Side-chain replacements in a minibinder against a bacterial HD domain protein

The target is a bacterial HD domain-containing protein, or possibly one domain of it. Its site is a largely helical surface with both hydrophobic and charged residues.

Target sequence: MIDFAALQEFVYSNRIVDSTIHGLAHWRQVEFNGLLLAPITGADVTVVRLFALFHDCKREDDGYDGEHGERSAAFAKECFEKGLLDITQEQFDKLYHACFYHTKEHQTDDPTINTCYDADRLDLGRVGMSLNPKKMATAPGARIAHKSLRANVDVYEMREWLKTIAL

Starting 70-residue binder: MKITEEDWDELVDAYFEVAKVFKKNKGKNKEAFRRALRKLKKVHLKIMGKYKNPSIREILKEQYARIVPD

A model of the two together, with the target as the first chain:
């Protein structure tokens, strides 16, 4: 059983930079997007939740930072080897792959990895980018992107309601 | 276990109703937000309960407790 609250605090304390664009709000939105997608894609929910925590944790800046995926995957590997992630080898292999390649790979044969990719892509509005259904790795992800465009509803705007929940 | 497209479409509709409420009120009507979020939570948990996935239901209860306490 993973204590996600403790793990989140640990991963957050081990990040390289303090970023609002790649901070806790983004990680929580990626997790929520993954929980929305996983029931229809068949993705492993544990891997998706871990991806949300780890995928950007070793960014060095908010720019291109083309190798942060590799660094994030290496950190996830360190955590797995220390016994901090109570998951199977198969689950870890998917987590590692998803983190490592999330900035470079469009799609795989694995529904869990693909769901991780789309969970991240659905939050692109935070940096002013429109969703592109053709760049989604899953059919459900593409349908959400397509519906967002047709409805003229920005998925990023929905994230703002998370910030106002305490109000 | 995978849910049907029909059940997932119901979930997506509830998800986009939150977006519509936010856009219509420009985020200023907190009570309308809470109502839309409660509906989304209710639909999400109902669907996961239908498929008897207790681990996902517990995860979702935790997530929604941060978003819509109660």
């Amino acid at each position: 059983m993973i204590d996600f609250a403790a793990l989140q605090e640990f991963v957050y304390s081990n990040r390289i930079v303090d970023s609002t664009i790649h901070g806790l709000a983004h990680w929580r939105q990626v997790e929520f997007n993954g929980l929305l997608l996983a029931p229809i894609t068949g993705a492993d929910v544990t891997v998706v939740r871990l991806f949300a925590l780890f995928h950007d944790c070793k960014r060095e800046d908010d720019g291109y930072d083309g190798e942060h995926g590799e660094r994030s995957a290496a950190f996830a590997k360190e955590c797995f080897e220390k016994g901090l992630l109570d998951i199977t080898q198969e689950q870890f292999d998917k987590l590692y792959h998803a983190c490592f390649y999330h900035t470079k790979e469009h799609q795989t044969d694995d529904p869990t990895i693909n769901t991780c990719y789309d969970a991240d892509r659905l939050d692109l509005g935070r940096v002013g980018m429109s969703l592109n259904p053709k760049k989604m790795a899953t059919a459900p992800g593409a349908r959400i992107a397509h519906k967002s465009l047709r409805a003229n509803v920005d998925v990023y705007e929905m994230r703002e309601w998370l910030k106002t929940i305490a109000l | 276990m995978k849910i049907t497209e029909e059940d997932w479409d119901e979930l997506v509709d509830a998800y986009f109703e939150v977006a519509k409420v936010f856009k219509k009120n420009k985020g200023k009507n907190k009570e309308a937000f809470r109502r839309a979020l409660r509906k989304l939570k209710k639909v999400h948990l109902k669907i996961m309960g239908k498929y008897k996935n207790p681990s996902i239901r517990e995860i979702l209860k935790e997530q929604y407790a941060r978003i819509v306490p109660d």

Every structure and binding outcome here is computed, and nothing has been measured. Each design is built from and compared with the current lead, initially the starting binder. Replaced residues belong to the binder, and their contact partners to the target.

The first design combines F22Y and K30V. Phe22 rests on target Glu157, while Lys30 has no lasting contact. The model expects binding to rise, and this becomes the current lead. Tyr22 lies against Trp161 and hydrogen-bonds to Thr164, while Val30 stays out of contact. The added hydroxyl may help, but neither replacement is tested alone.

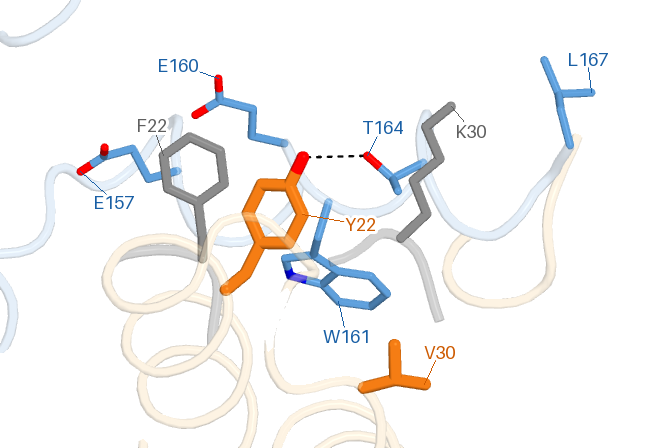
F22Y and K30V near target Glu157, Trp161 and Thr164, with old side chains gray, new ones orange and target residues blue. These views use one predicted model apiece and draw its polar contacts as dashes; the text follows the consensus of the predictions, so the two can differ.

K2N and F33H alter Lys2, which lies along target Ile40, Thr41 and Gly42, and Phe33, which touches Trp161 and Ile165. Predicted binding worsens. Asn2 hydrogen-bonds to the Ile40 backbone, and His33 retains only Trp161. Reduced nonpolar contact at either position could be responsible.

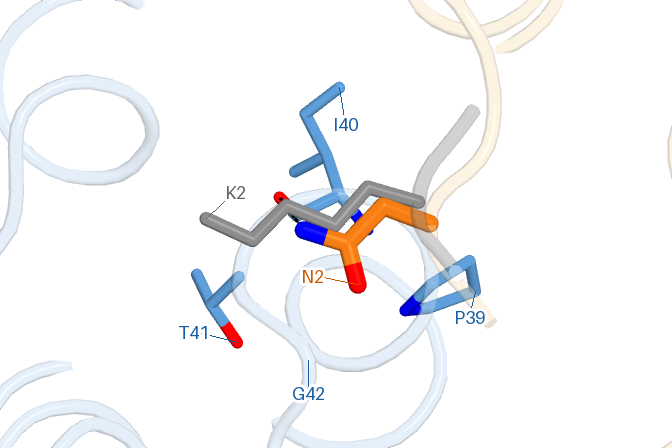
K2N beside target Pro39, Ile40, Thr41 and Gly42.

D9I removes a first-helix aspartate that forms salt bridges with target Arg143 and Lys147. Versus the current lead, it is predicted to bind about equally well and is not kept. Ile9 leans on the same residues, whose long aliphatic stems may offer enough packing to offset the lost charge pairing.

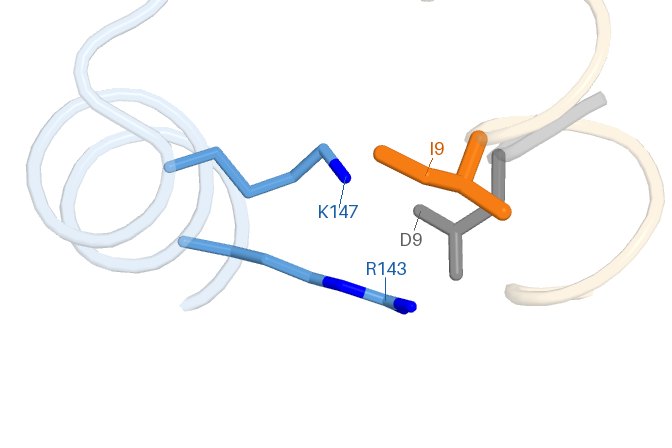
D9I with target Arg143 and Lys147.

The next design carries V12N, F33I, L37E and D70E. Val12 touches target Leu36 and Lys147, Phe33 and Leu37 meet Trp161 and Ile165, and Asp70 has no regular partner. With these replacements, the binder is expected to hold the target far less firmly. No reliable binding orientation emerges. Polar groups at the hydrophobic contacts of positions 12 and 37 are plausible causes.

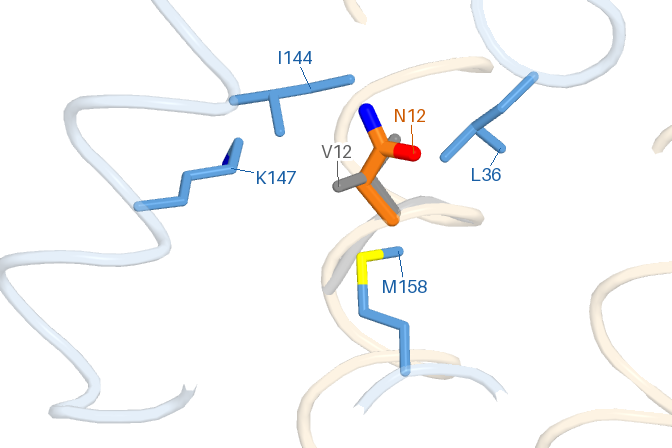
V12N overlaid on the earlier design's pose, near target Leu36, Ile144, Lys147 and Met158.

L40I changes a second-helix leucine that rests on target Trp161. The predicted consequence is a large loss of binding. The isoleucine has no persistent target contact, and the binder's N-terminal loop loses its backbone hydrogen bond to Pro39. Branching nearer the backbone may disturb the helix or its packing, with effects well beyond this position.

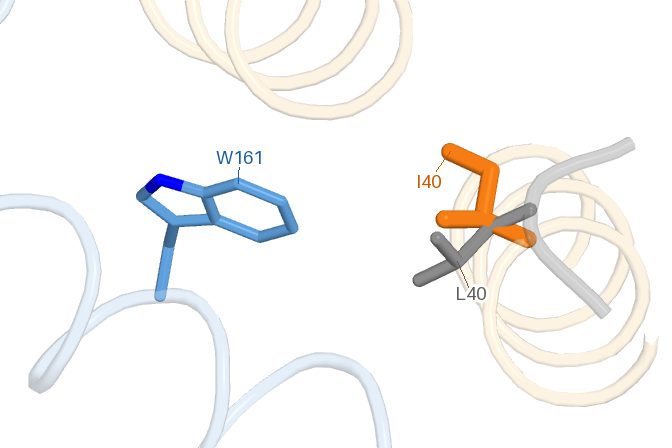
L40I with target Trp161.

E62L replaces a third-helix glutamate that forms a salt bridge with target Arg49. The modeled complex suggests tighter binding, and this becomes the current lead. Leu62 packs against both Arg49 and Leu35. Covering this nonpolar surface is probably worth more than a salt bridge that competes with water.

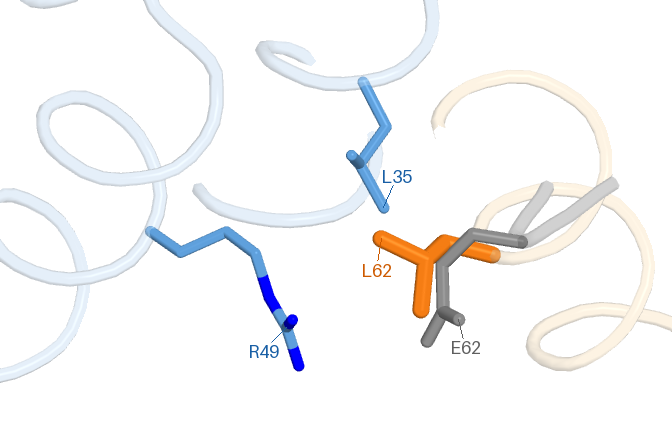
E62L with target Leu35 and Arg49.

F16P, A19T, K23R and Q63E come together. Phe16 sits among target Ile144, Lys147, Ser148, Val153 and Met158. Ala19 and Lys23 meet Glu157, Lys23 also bonds to the Asn152 backbone, and Gln63 contacts Phe32 and Leu35. The model expects binding to fall sharply. It cannot place the binder with confidence. Proline is the likeliest cause, since it both removes a well-surrounded ring and interrupts helical hydrogen bonding.

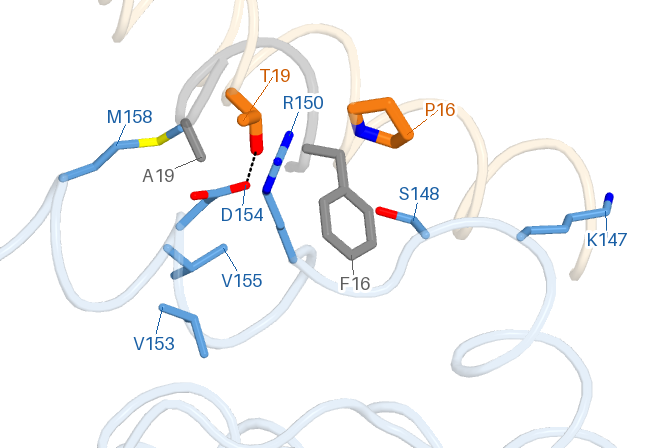
F16P and A19T near target Lys147, Ser148, Val153 and Met158.

Y22L and L37N alter residues that both touch target Trp161, with Tyr22 also contacting Glu160 and bonding to Thr164. Predicted binding holds, and the lead is unchanged. Leu22 keeps the Trp161 contact, while Asn37 only grazes Ile165 and Leu167. Neither the tyrosine hydroxyl nor Leu37 appears essential.

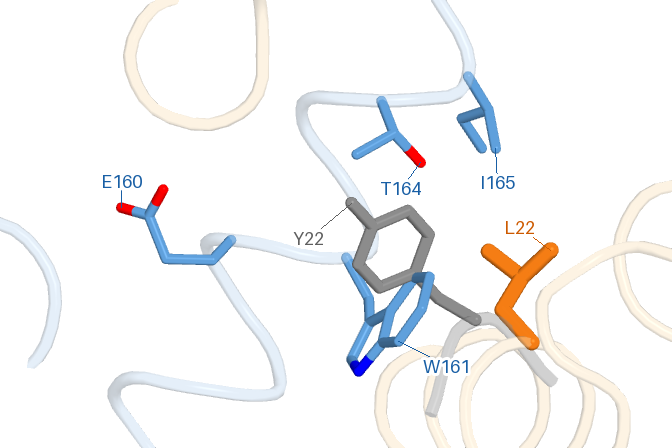
Y22L with target Glu160, Trp161, Thr164 and Ile165.

Y22L is next paired with I3E. Ile3 lies on target Pro39 and Ile40 and makes the backbone hydrogen bond to Pro39. This design is predicted to bind about as well as the current lead, which stays. The binder shifts, Glu3 disengages, and Leu22 meets Glu157, Met158 and Trp161. New first-helix packing may compensate for the released N-terminus.

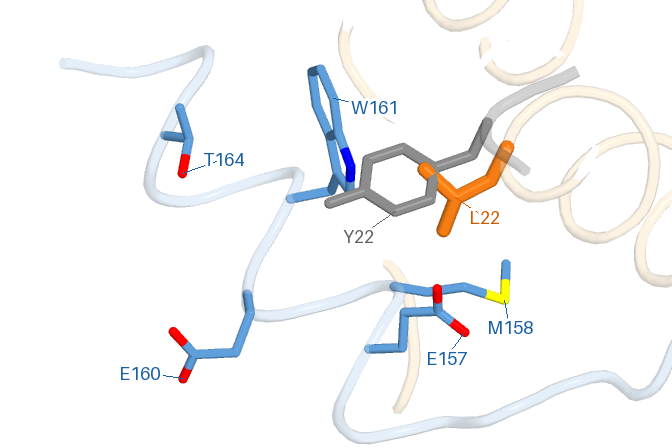
Y22L with target Glu157, Met158 and Trp161.

Another design combines F16V, V18L, K23H and Q63F. Phe16 occupies its pocket around target Ile144 and Val153, Val18 touches Trp161, Lys23 pairs with Glu157, and Gln63 bonds to the Phe32 backbone. The modeled grip is much weaker. In a shifted complex, Val16 reaches only Lys147. Leu18 meets Phe32 and Met158, His23 bonds to Glu157, and Phe63 packs on Phe32 and Leu35 without the hydrogen bond. An underfilled pocket at position 16 is a likely contributor.

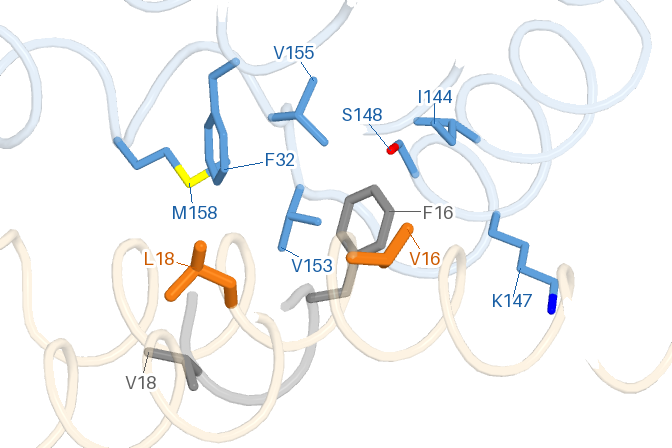
F16V and V18L near target Phe32, Ile144, Lys147, Val153 and Met158.

E5S, Y15S, K23E and L37A affect Glu5 on target Ile40, Tyr15 on Phe32, Leu36 and Met158, Lys23 on Glu157, and Leu37 on Trp161. The computed result is a large loss. No dependable complex is found. Serine cannot cover the patch under Tyr15, and Glu23 would face a like charge, so either may contribute.

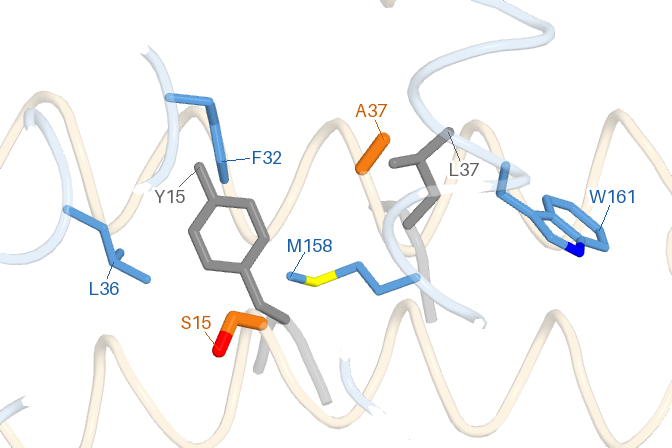
Y15S and L37A near target Phe32, Leu36, Met158 and Trp161.

E5K, F33L, L37S and L62P change Glu5 on target Ile40, Phe33 and Leu37 on Trp161, and Leu62 on Leu35 and Arg49. The modeled complex suggests looser binding. The binder moves, Lys5 approaches the positive Arg143, Leu33 and Pro62 lose contact, and Ser37 merely brushes Ile165. Repulsion, lost packing and a helical proline are all possible causes.

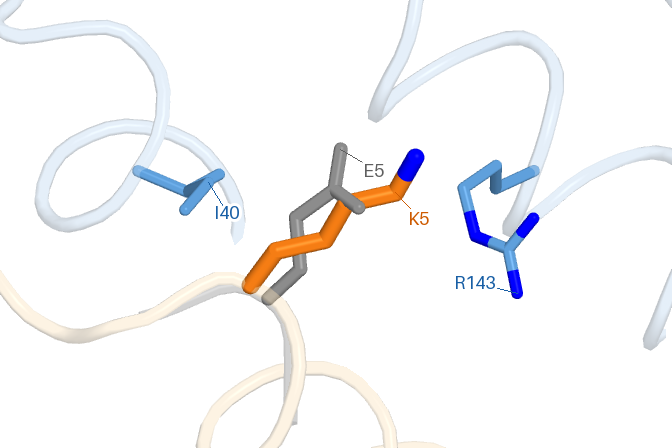
E5K with target Ile40 and Arg143.

D13S, K20L, Y22F and R66P follow. Asp13 and Arg66 form salt bridges with target Lys147 and Glu31, respectively, Lys20 touches Val153, and Tyr22 bonds to Thr164. The model expects binding to fall. In a shifted arrangement, Ser13 hydrogen-bonds to Lys147, Leu20 stays on Val153, Phe22 keeps Trp161, and Pro66 disengages. The proline or the lost charge pairs may be responsible.

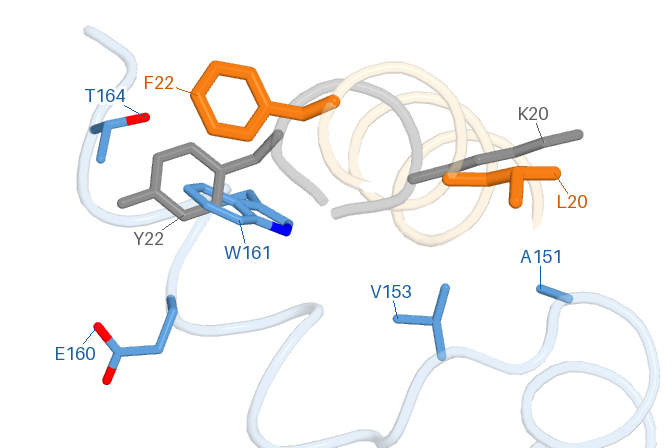
Y22F and K20L near target Val153, Trp161 and Thr164.

W8L is combined with A19N. Trp8 bonds to the target's Leu36 backbone and nestles among Ile40, Pro140, Arg143 and Ile144, while Ala19 touches Glu157. Predicted binding worsens greatly. The binder repositions, Leu8 loses the hydrogen bond and Ile144, and Asn19 meets Met158. Leucine lacks the indole's breadth and NH donor, a likely explanation, although Asn19 may share the cost.

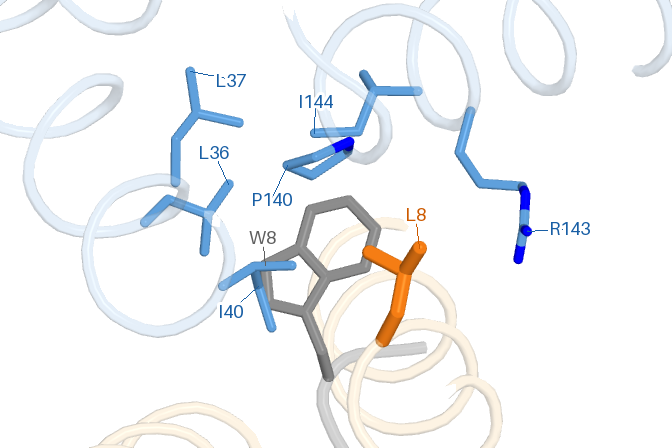
W8L among target Leu36, Ile40, Pro140, Arg143 and Ile144.

M1V changes the terminal methionine, which only skims target Pro39. Predicted binding matches that of the current lead, and the replacement is not kept. Val1 has no stable contact, consistent with a position that contributes little.

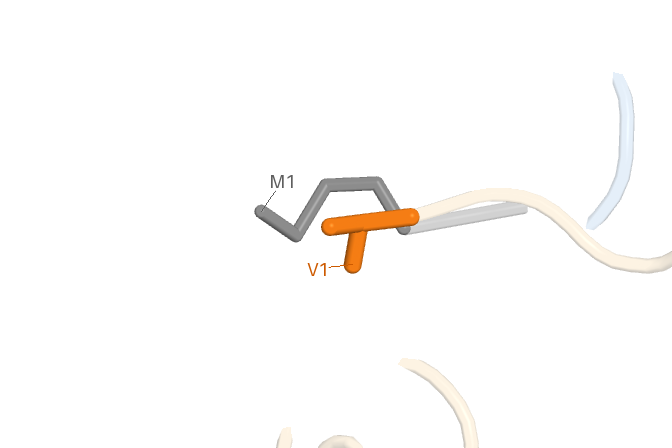
M1V, with no target residue close enough to be drawn.

M1F changes the same residue, together with Q63E at the glutamine that bonds to the target's Phe32 backbone. The binder is expected to hold about as firmly, so the lead stands. Phe1 stays clear of the target, and Glu63 packs on Phe32, Leu35 and Leu36 without that bond. Q63E alone therefore seems unlikely to explain the earlier loss in the design containing F16P.

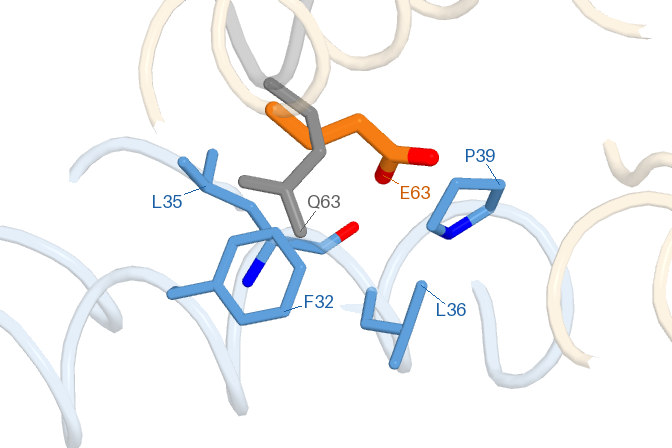
Q63E with target Phe32, Leu35, Leu36 and Pro39.

K2T, K23R, I59T and R66A form the next design. Lys2 lies along target Ile40 to Gly42, Lys23 contacts Asn152 and Glu157, and Ile59 touches Leu35, Ala38, Pro39 and Val45. Arg66 pairs with Glu31 but sits near the positive Arg49. The predicted consequence is a gain, making this the current lead. The binder shifts, with Thr2 keeping Ile40 and Thr59 all its partners except Ala38. Arg23 bonds to the Arg150 backbone, and Ala66 settles on Phe32 and Val155. Relieved repulsion and a closer fit may help, but no replacement is isolated.

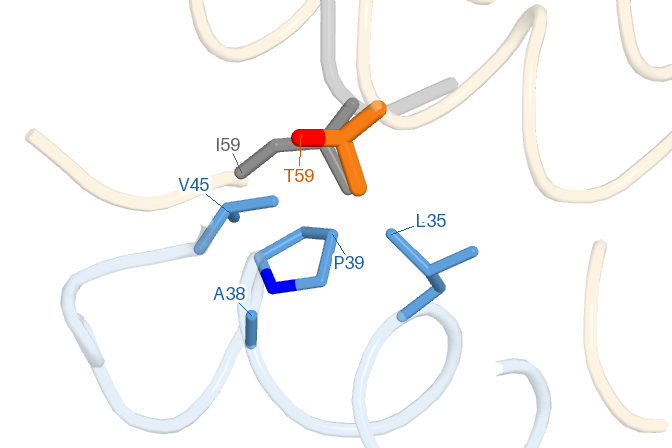
I59T with target Leu35, Ala38, Pro39 and Val45.

R23K and F33M alter Arg23, bonded to the target's Arg150 backbone, and Phe33, now on Trp161 and Leu162. The modeled complex suggests looser binding, and the pair is not kept. Lys23 returns to Asn152 and Glu157, Met33 touches Trp161 and Ile165, and Tyr22 loses a hydrogen bond it had gained to Glu157. Either arginine's reach or phenylalanine's ring may be missed.

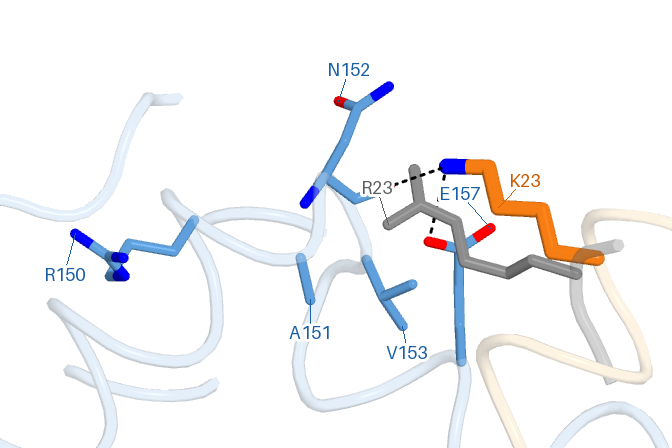
R23K with target Arg150, Asn152, Val153 and Glu157.

The best design overall carries K2T, F22Y, K23R, K30V, I59T, E62L and R66A. It has a confidently modeled interface and is predicted to bind far better than the starting binder.

Final sequence: MTITEEDWDELVDAYFEVAKVYRKNKGKNVEAFRRALRKLKKVHLKIMGKYKNPSIRETLKLQYAAIVPD

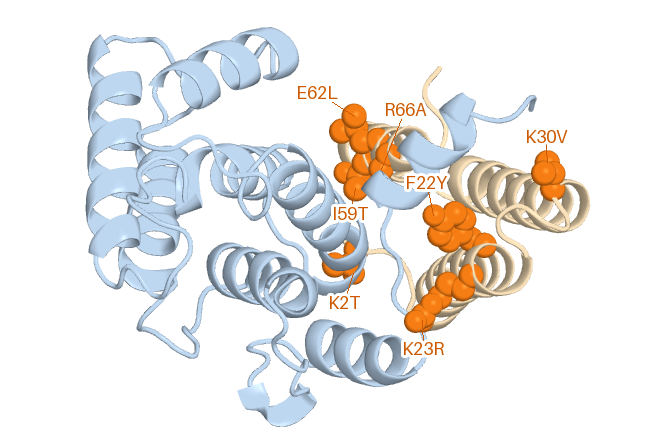
The final complex, with the target pale blue, the binder pale orange and side chains that differ from the start as orange spheres.

The predictions favor large aromatics on the binder's first helix: Trp8 between target Ile40 and Ile144, Tyr15 over Phe32 and Leu36, and Phe16 between Ile144 and Val153, with a nonpolar residue at position 12. They also favor keeping Phe33 against target Trp161, although all these positions were changed only in combination. The clearest single results support leucine over isoleucine at binder position 40, and leucine over glutamate at 62, facing target Leu35 and Arg49. Arg23 and a small Ala66 belong to the best combination, while binder positions 1, 3, 9 and 22 tolerate some variation. The predictions argue against shrinking the aromatic anchors, putting proline in the helices, and placing like charges opposite target Arg143 or Glu157.